The surface that the binder covered on the Geomicrobium WYL domain-containing protein comprised one face of a helix, a neighboring strand and an acidic loop. It offered carboxylates for polar partners, a small hydrophobic patch and a stretch of backbone available for hydrogen bonding. The binder was a nanobody, and residues are numbered sequentially along each chain.

Target sequence: MQTILENSCVKRQKLCMIYKSESGNFTKRVVLIQTYDDRLINAWCFKSQAYRRFLRKNILAIEPVNTYG

Starting nanobody: EVQLLESGGGLVQPGGSLRLSCAASGRTSSIKMMGWFRQAPGKGREFVATISWEGGSTYYGDSVKGRFTISRDNSKNTAYLQMNSLRAEDTAVYYCAAAPYYSARYYATSPYTYWGQGTQVTVSS

The predicted pose of the binder on its target:
């Protein structure tokens, strides 16, 4: 988890994230991490074309996306 | 609250070496990145190096790559900057800086909430 977040944040690796909303629904998002700490992630969400805040505890899955391969 | 105390600056000849230290105290568990910026007279603060506190990854400004090495000792809450092959252009006040979060803008001053007072490094024959 930490290496994945750091690579996105510093090396601009896109991530695919499965996120549990407050309603309990799961969403799939492609993001680029802008900042993060132990509780929160602030990331550019490509679907929304906006920065969004994500609670780390609500992330069910996250993995790198290869933009060209 | 975090306080940063720098040491190790001084006068050195071209080609010489110095090692800077930055000791953190206070709420040090909040530190996520710790690094160095420098400011020469009449210039803005230039990014030198930063280290990811938990992961240990290091990042360098282009002007210092290959000559400077940043490291940390988590048990002492201290970051070190080993400066080798010093040049006149490295003359500046060196500021230690720390951030309470990881940031994509690790090379900019804005993420860094905590700053030391600066230590002078002078490279002159």
């Amino acid at each position: 988890m930490q290496t994945i977040l750091e690579n996105s944040c510093v090396k601009r690796q896109k991530l695919c994230m499965i996120y549990k909303s407050e309603s309990g629904n799961f969403t799939k998002r492609v993001v680029l991490i802008q900042t993060y700490d132990d509780r929160l992630i602030n990331a550019w969400c490509f679907k929304s074309q906006a920065y969004r805040r994500f609670l780390r505890k609500n992330i069910l899955a996250i993995e790198p996306v290869n933009t060209y391969g | 609250e975090v306080q940063l105390l720098e040491s190790g600056g001084g006068l050195v000849q071209p080609g010489g070496s110095l090692r800077l230290s930055c000791a953190a105290s206070g709420r040090t568990s909040s530190i996520k990145m710790m690094g160095w910026f420098r400011q020469a007279p009449g210039k803005g603060r230039e990014f030198v190096a930063t280290i990811s506190w938990e992961g240990g990854s290091t990042y360098y400004g282009d002007s210092v790559k290959g000559r400077f090495t940043i490291s940390r000792d988590n048990s002492k809450n201290t970051a070190y900057l080993q400066m080798n092959s010093l040049r006149a252009e490295d003359t500046a006040v060196y500021y230690c800086a720390a951030a309470p979060y990881y940031s994509a803008r690790y090379y900019a001053t804005s993420p860094y909430t905590y700053w030391g007072q600066g230590t002078q490094v002078t490279v002159s024959s």

All complexes described here were modeled, and all binding outcomes were predicted from them rather than measured.

At the start, CDR3 lay against the target strand, with Y102 and A104 forming backbone hydrogen bonds to target Y36 and Q34, respectively. Binder Y101 rested on target T35, A104 against target C9, and Y106 on target V10. In CDR2, S52, S57 and Y59 hydrogen-bonded to E6 of the target helix. K32 of CDR1 formed a salt bridge with D38 of the target loop, which also lay near the like charge of binder E54. Each mutant was made from the best design so far, termed the working design.

Against the working design, the A104->P/S110->N mutant lost heavily on predicted affinity. No reliable complex could be modeled. Binder S110 had made no stable contact, whereas A104 had paired with the backbone of target Q34. Proline lacks an amide hydrogen and may have disrupted that pairing, although this mutant did not separate the mutations.

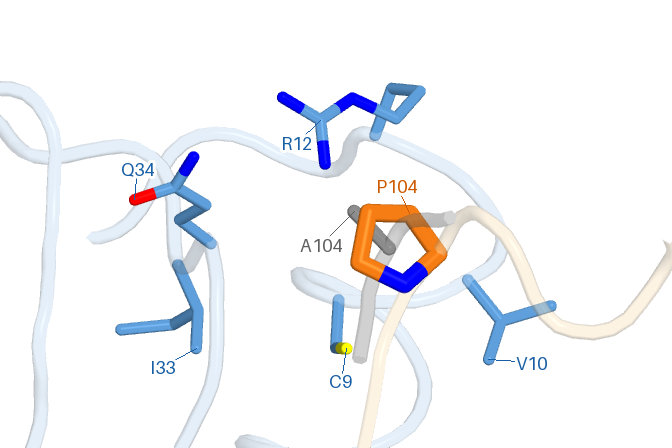
A104->P is shown near target C9, V10, R12, I33 and Q34, with the old side chain in gray, the new one in orange and target residues in blue. In every panel, a dashed line is a polar contact in that particular model; some don't hold up in repeat predictions, and the text doesn't count them.

It seemed that T109->A, when placed in the working design, was inconsequential for predicted binding. Neither threonine nor alanine at this CDR3 position engaged the target consistently, and the mutation was not kept.

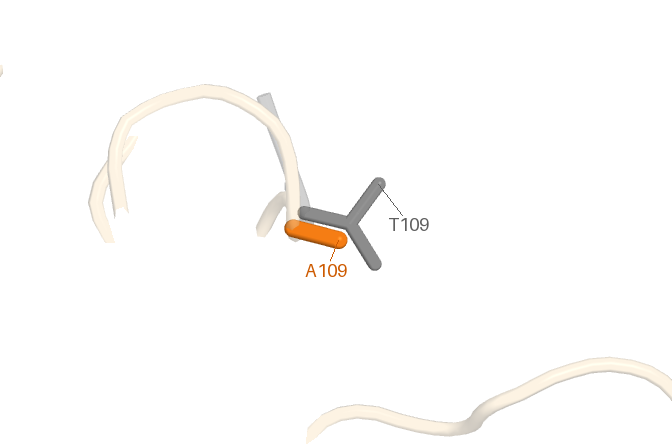
T109->A is shown, with no target residue close enough to be drawn.

Y101->W gave a worse predicted binder. The tyrosine had rested against target T35, but tryptophan only grazed T35 and Y36. The larger ring probably fitted less well against the strand, and tyrosine was retained.

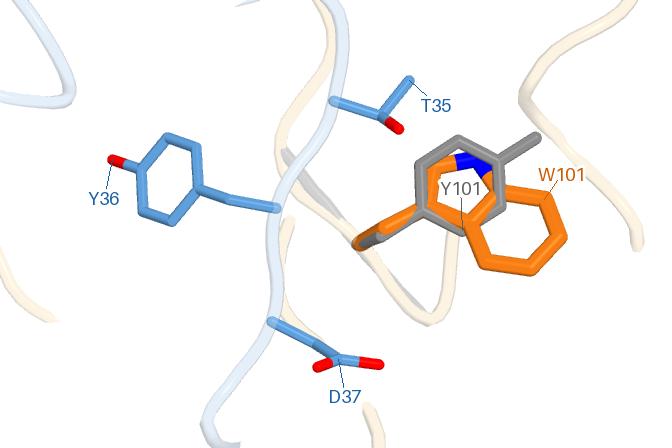
Y101->W is shown beside target T35, Y36 and D37.

In terms of modeled binding, Y102->E made the binder far inferior to the working design. The tyrosine had hydrogen-bonded to target Q2 and lain against target Y36 while pairing with its backbone. The mutant had no dependable pose, plausibly because glutamate removed the aromatic surface and brought negative charge to an already acidic site.

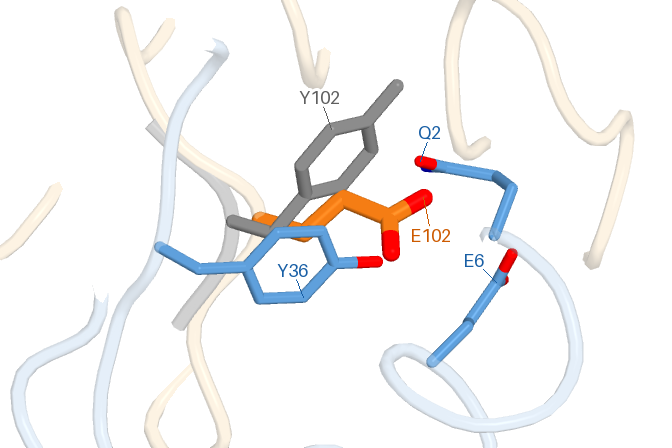
Y102->E is overlaid on the earlier design's pose, near target Q2, E6 and Y36.

The Y59->W/S103->R mutant fell far behind the working design on computed affinity. Binder Y59 had linked target E6 and V10, while S103 had lightly touched target C9, Q34 and T35. Either larger side chain could have crowded the interface, but no trustworthy complex emerged to show which.

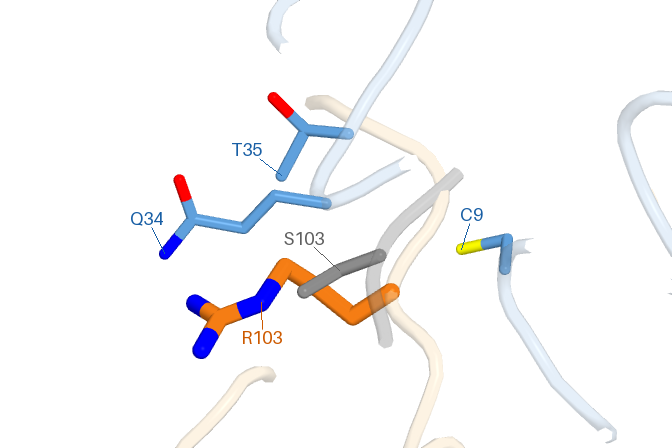
S103->R is shown beside target C9, Q34 and T35.

When placed in the working design, G55->L/R105->N appeared favorable to predicted binding. In CDR2, glycine had scarcely reached target E6, whereas leucine lay against Q2, T3 and E6 of the target helix, and binder E54 gained packing with Q2. Position 105 of CDR3 only brushed target Q34 before and after. Better coverage of the helix was the likelier explanation, though neither mutation was tested alone. Both were carried forward.

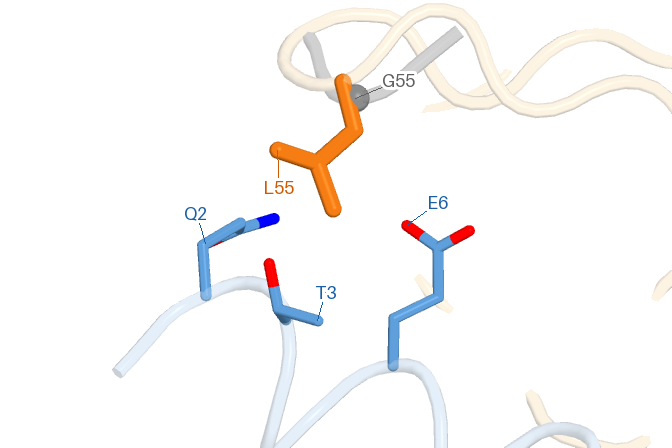
G55->L is shown beside target Q2, T3 and E6.

Y102->K/A104->T yielded a much worse binder in the prediction. The original residues had held CDR3 against target Y36 and Q34, and the mutant could not be placed with confidence. Exchanging a ring for a flexible charged chain, adding a branched side chain near target C9, or both may have disturbed the strand pairing.

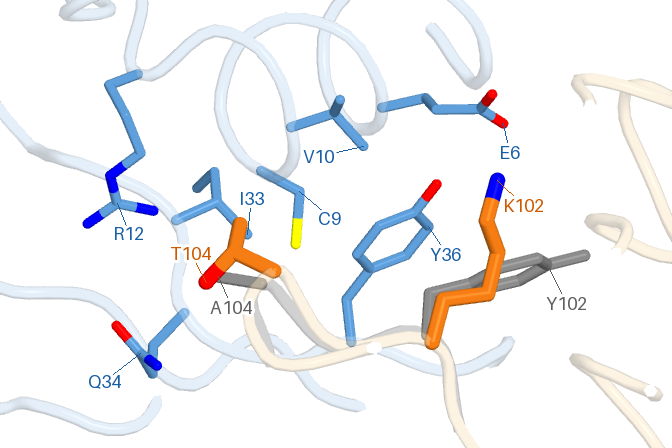
Y102->K/A104->T is overlaid on the earlier design's pose, near target residues including E6, C9, Q34 and Y36.

For binding the target, K32->H was predicted to make the binder inferior to the working design. The salt bridge to target D38 gave way to packing against target D37. Histidine is shorter than lysine and mostly neutral, which presumably made it a poorer partner for the acidic loop.

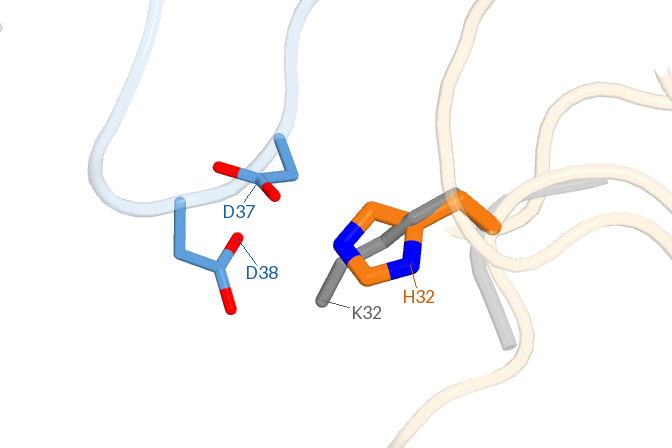
K32->H is shown beside target D37 and D38.

Against the working design, the S110->N mutant tied on predicted affinity and was not kept. Neither residue made a lasting target contact. This suggested that proline had caused the earlier loss with A104->P/S110->N, although the background had since changed.

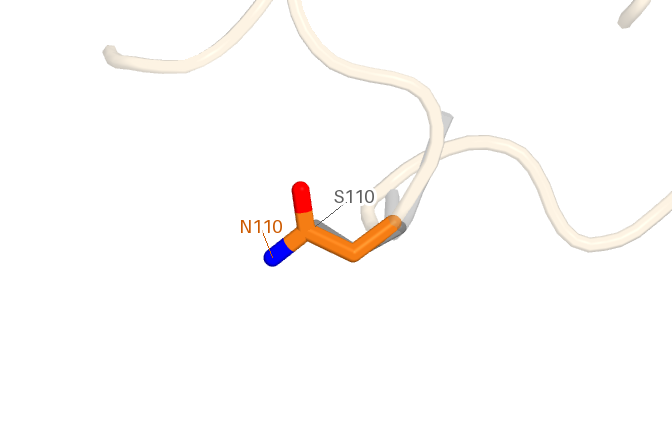
S110->N is shown, with no target residue near enough to appear.

The combination S52->N/P100->T/A108->L/S110->E seemed favorable to modeled binding. In CDR2, asparagine preserved the hydrogen bond to target E6 and also packed against that residue. In CDR3, T100 skimmed target D37 as proline had, and positions 108 and 110 still had no stable contact. Elsewhere, binder L55 lost its packing with target T3, binder Y102 its packing with target Q2, and binder S57 its hydrogen bond to target E6. The closer fit of N52 may have helped, but these mixed changes did not clearly explain the gain. All four mutations entered the working design.

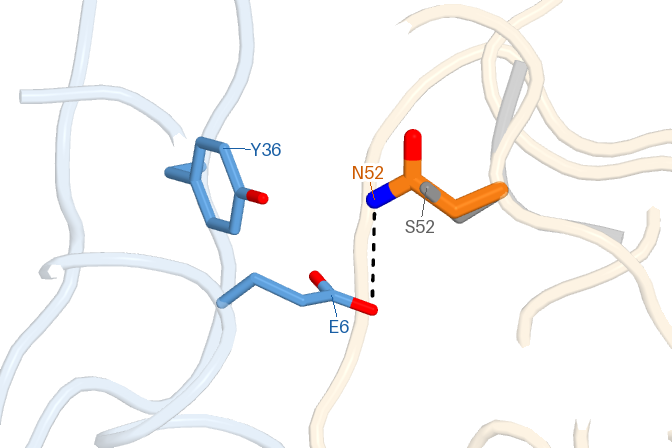
S52->N is shown beside target E6 and Y36.

L55->F/Y59->F produced a far worse predicted binder. F55 kept contact with target Q2 but no longer packed against E6, and F59 stayed on target V10 but lacked the hydroxyl that had bonded to E6. Binder S57 regained its hydrogen bond to that glutamate, evidently without compensating. A poorer fit around E6 was a plausible cause, to which either mutation could have contributed.

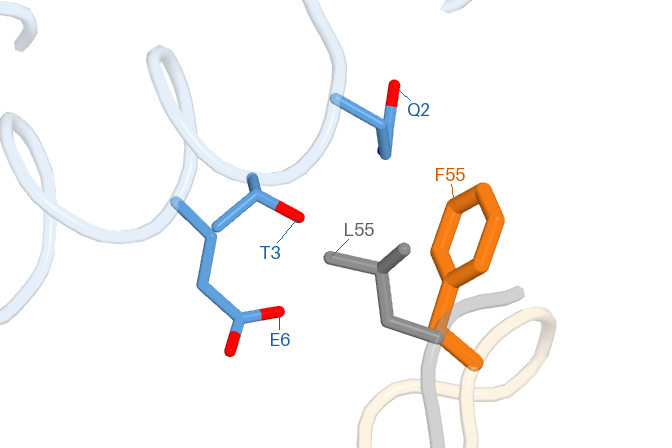
L55->F is shown beside target Q2, T3 and E6.

In terms of computed binding, K32->H/A104->M left the binder far inferior to the working design. Histidine again traded the salt bridge with target D38 for contact with D37. Methionine retained the interactions of alanine with target C9 and Q34 and also reached target R12. The loss exceeded that of K32->H alone in an earlier background, hinting that bulk at 104 carried a cost that the contacts did not reveal.

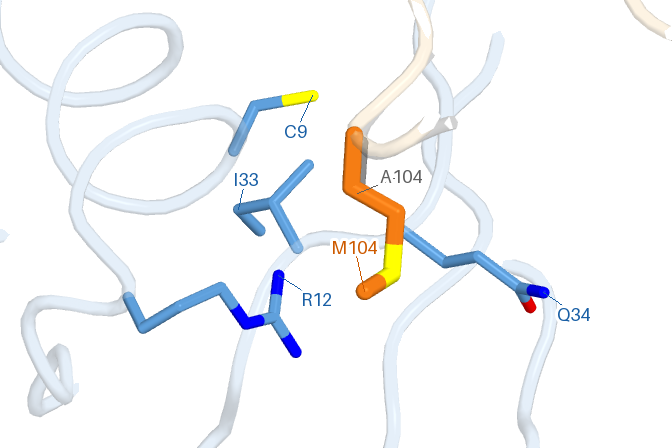
A104->M is shown beside target C9, R12, I33 and Q34.

Compared with the working design, the Y102->S/S103->T mutant lost greatly on predicted affinity. S102 maintained backbone pairing and packing with target Y36, and T103 remained in marginal contact. Binder N52 gained a hydrogen bond to target Y36, while A104 lost its packing with target Q34. These modest changes explained the large loss only partly. Serine probably buried much less surface than tyrosine, and threonine may have shifted its neighbor.

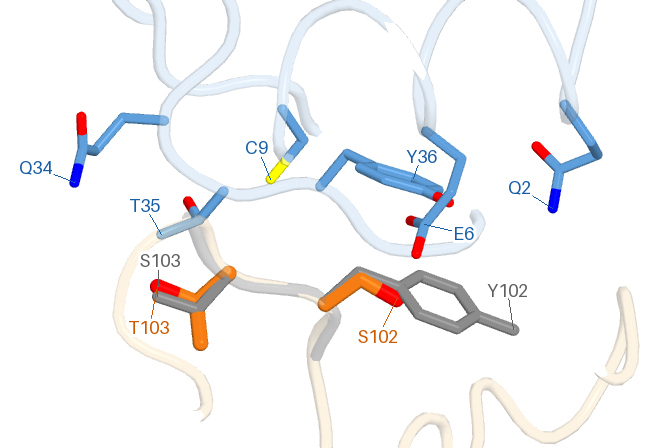
Y102->S/S103->T is shown with target Q2, E6, C9, Q34, T35 and Y36.

It seemed that Y59->L/T100->V made little difference to predicted binding, and it was not adopted. Leucine gave up the hydrogen bond to target E6 but still covered V10, while V100, like threonine, hardly touched target D37. Unless valine compensated, the hydroxyl of Y59 was dispensable, so its removal alone was unlikely to explain the result for L55->F/Y59->F.

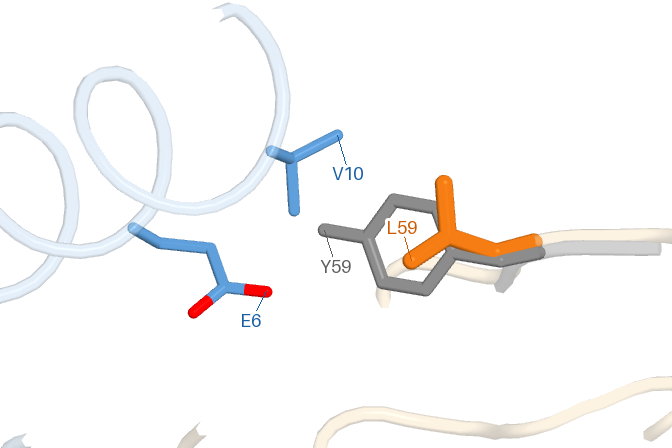
Y59->L is shown beside target E6 and V10.

K32->H/S103->K/A104->L/Y106->H gave a much worse binder in the modeling. No convincing pose was obtained. The mutations simultaneously altered the partner of target D38, the segment along target Q34 and the ring on target V10, so the loss could not be assigned to any one of them.

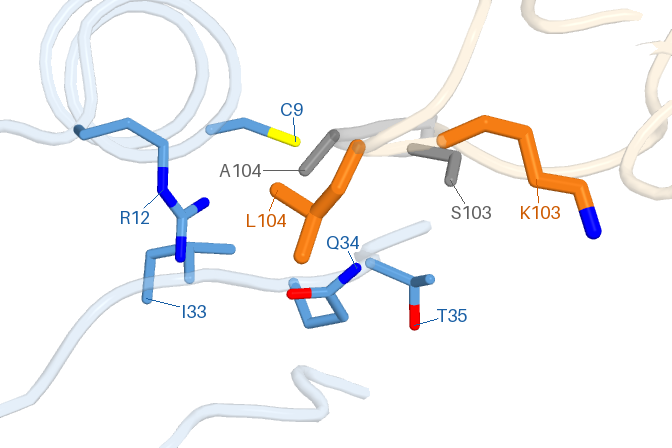
S103->K/A104->L is overlaid on the earlier design's pose, near target C9, R12, I33, Q34 and T35.

As a partner for the target, the S103->A/A104->V mutant was predicted to be far inferior to the working design. Although both changes were small, the binding mode became uncertain. Alanine at 104 had fitted against target C9 and Q34, where a branched valine may have lacked room, but a role for the hydroxyl of S103 could not be excluded.

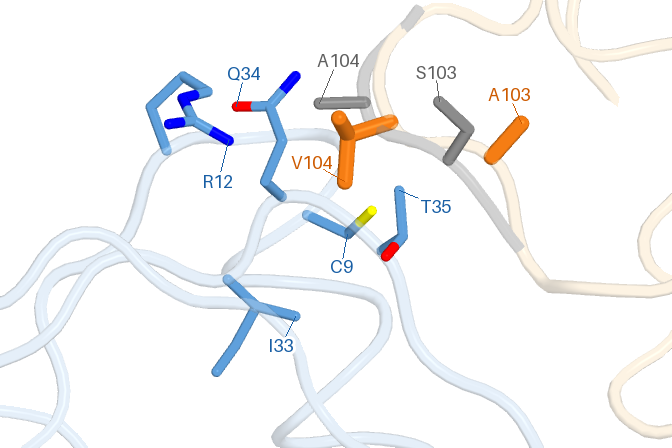
S103->A/A104->V is overlaid on the earlier design's pose, near target C9, R12, I33, Q34 and T35.

Against the working design, the M33->R mutant won on predicted affinity. This CDR1 methionine had made no persistent target contact, whereas arginine formed a salt bridge with target E6. Its long cationic side chain presumably supplied a countercharge to a glutamate that CDR2 had held through neutral groups. The mutation was carried forward.

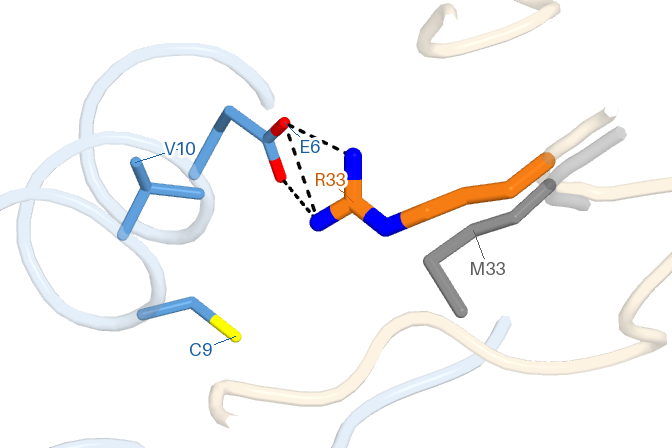
M33->R is shown beside target E6, C9 and V10.

When introduced into the working design, K32->L/Y59->N/S103->L/N105->D appeared strongly unfavorable to computed binding. The mutant had no well-defined placement. Leucine at 32 could not form a salt bridge with target D38, asparagine offered less hydrophobic surface to target V10, and the CDR3 mutations added bulk and negative charge near target Q34. Any of these could have contributed.

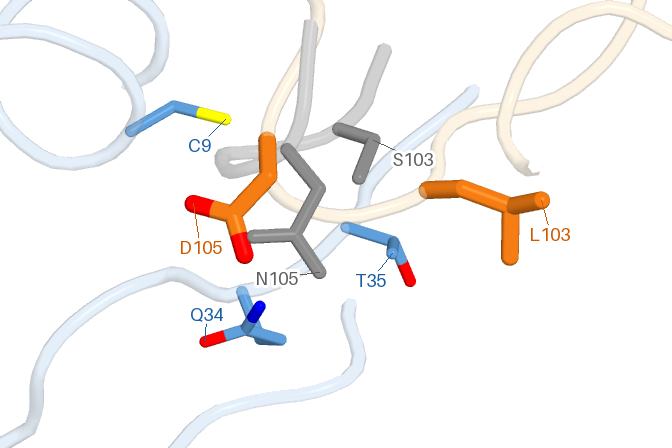
S103->L/N105->D is overlaid on the earlier design's pose, near target C9, Q34 and T35.

K32->R brought essentially no change in predicted binding. Arginine preserved the salt bridge to target D38, and binder Y59 gained packing against target E6. Together with the histidine result, this suggested that a positive charge within reach of D38 mattered more than the residue supplying it. Lysine was retained.

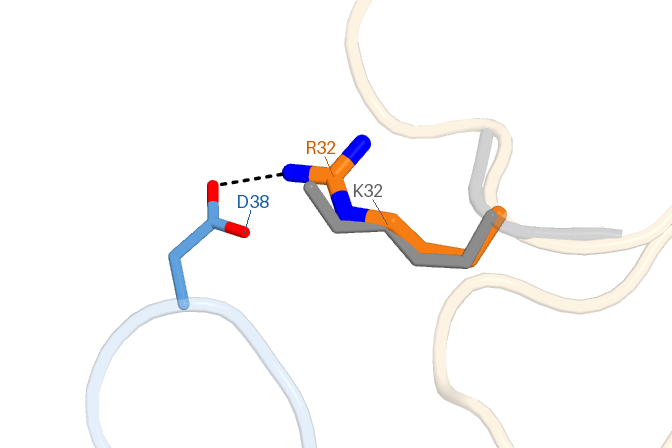
K32->R is shown beside target D38.

The best design overall carried M33->R/S52->N/G55->L/P100->T/R105->N/A108->L/S110->E. It was predicted to bind far better than the starting nanobody, and its interface was modeled with confidence.

Final nanobody: EVQLLESGGGLVQPGGSLRLSCAASGRTSSIKRMGWFRQAPGKGREFVATINWELGSTYYGDSVKGRFTISRDNSKNTAYLQMNSLRAEDTAVYYCAAATYYSANYYLTEPYTYWGQGTQVTVSS

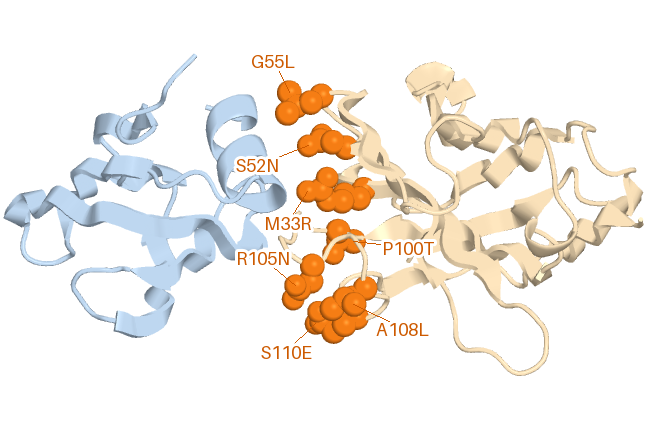
The final complex is shown with the target in pale blue, the binder in pale orange and the side chains that differ from the start as orange spheres.

Overall, the predictions favored a binder that met the target's acidic residues with long cationic side chains: lysine or arginine at 32 for target D38, and arginine at 33 for target E6. Along the target helix, they favored a design with asparagine at 52 bonding to E6 and leucine at 55 covering Q2 and E6, although each arrived with other mutations. Binder E54 also bonded to target Q2. Target V10 was covered by binder Y106 and position 59, where tyrosine or apparently leucine served.

Along the target strand, the predictions favored keeping binder Y101 on target T35, Y102 paired with target Y36, and the small S103 and A104 beside target C9 and Q34. They argued against removing the charge at 32, enlarging Y101 to tryptophan, replacing the ring at 102, or placing phenylalanine at both 55 and 59. Every mutant with a larger residue or proline at 103 or 104 fared far worse, though always alongside other mutations, so the predictions favored leaving this segment compact and its backbone free to pair with the target.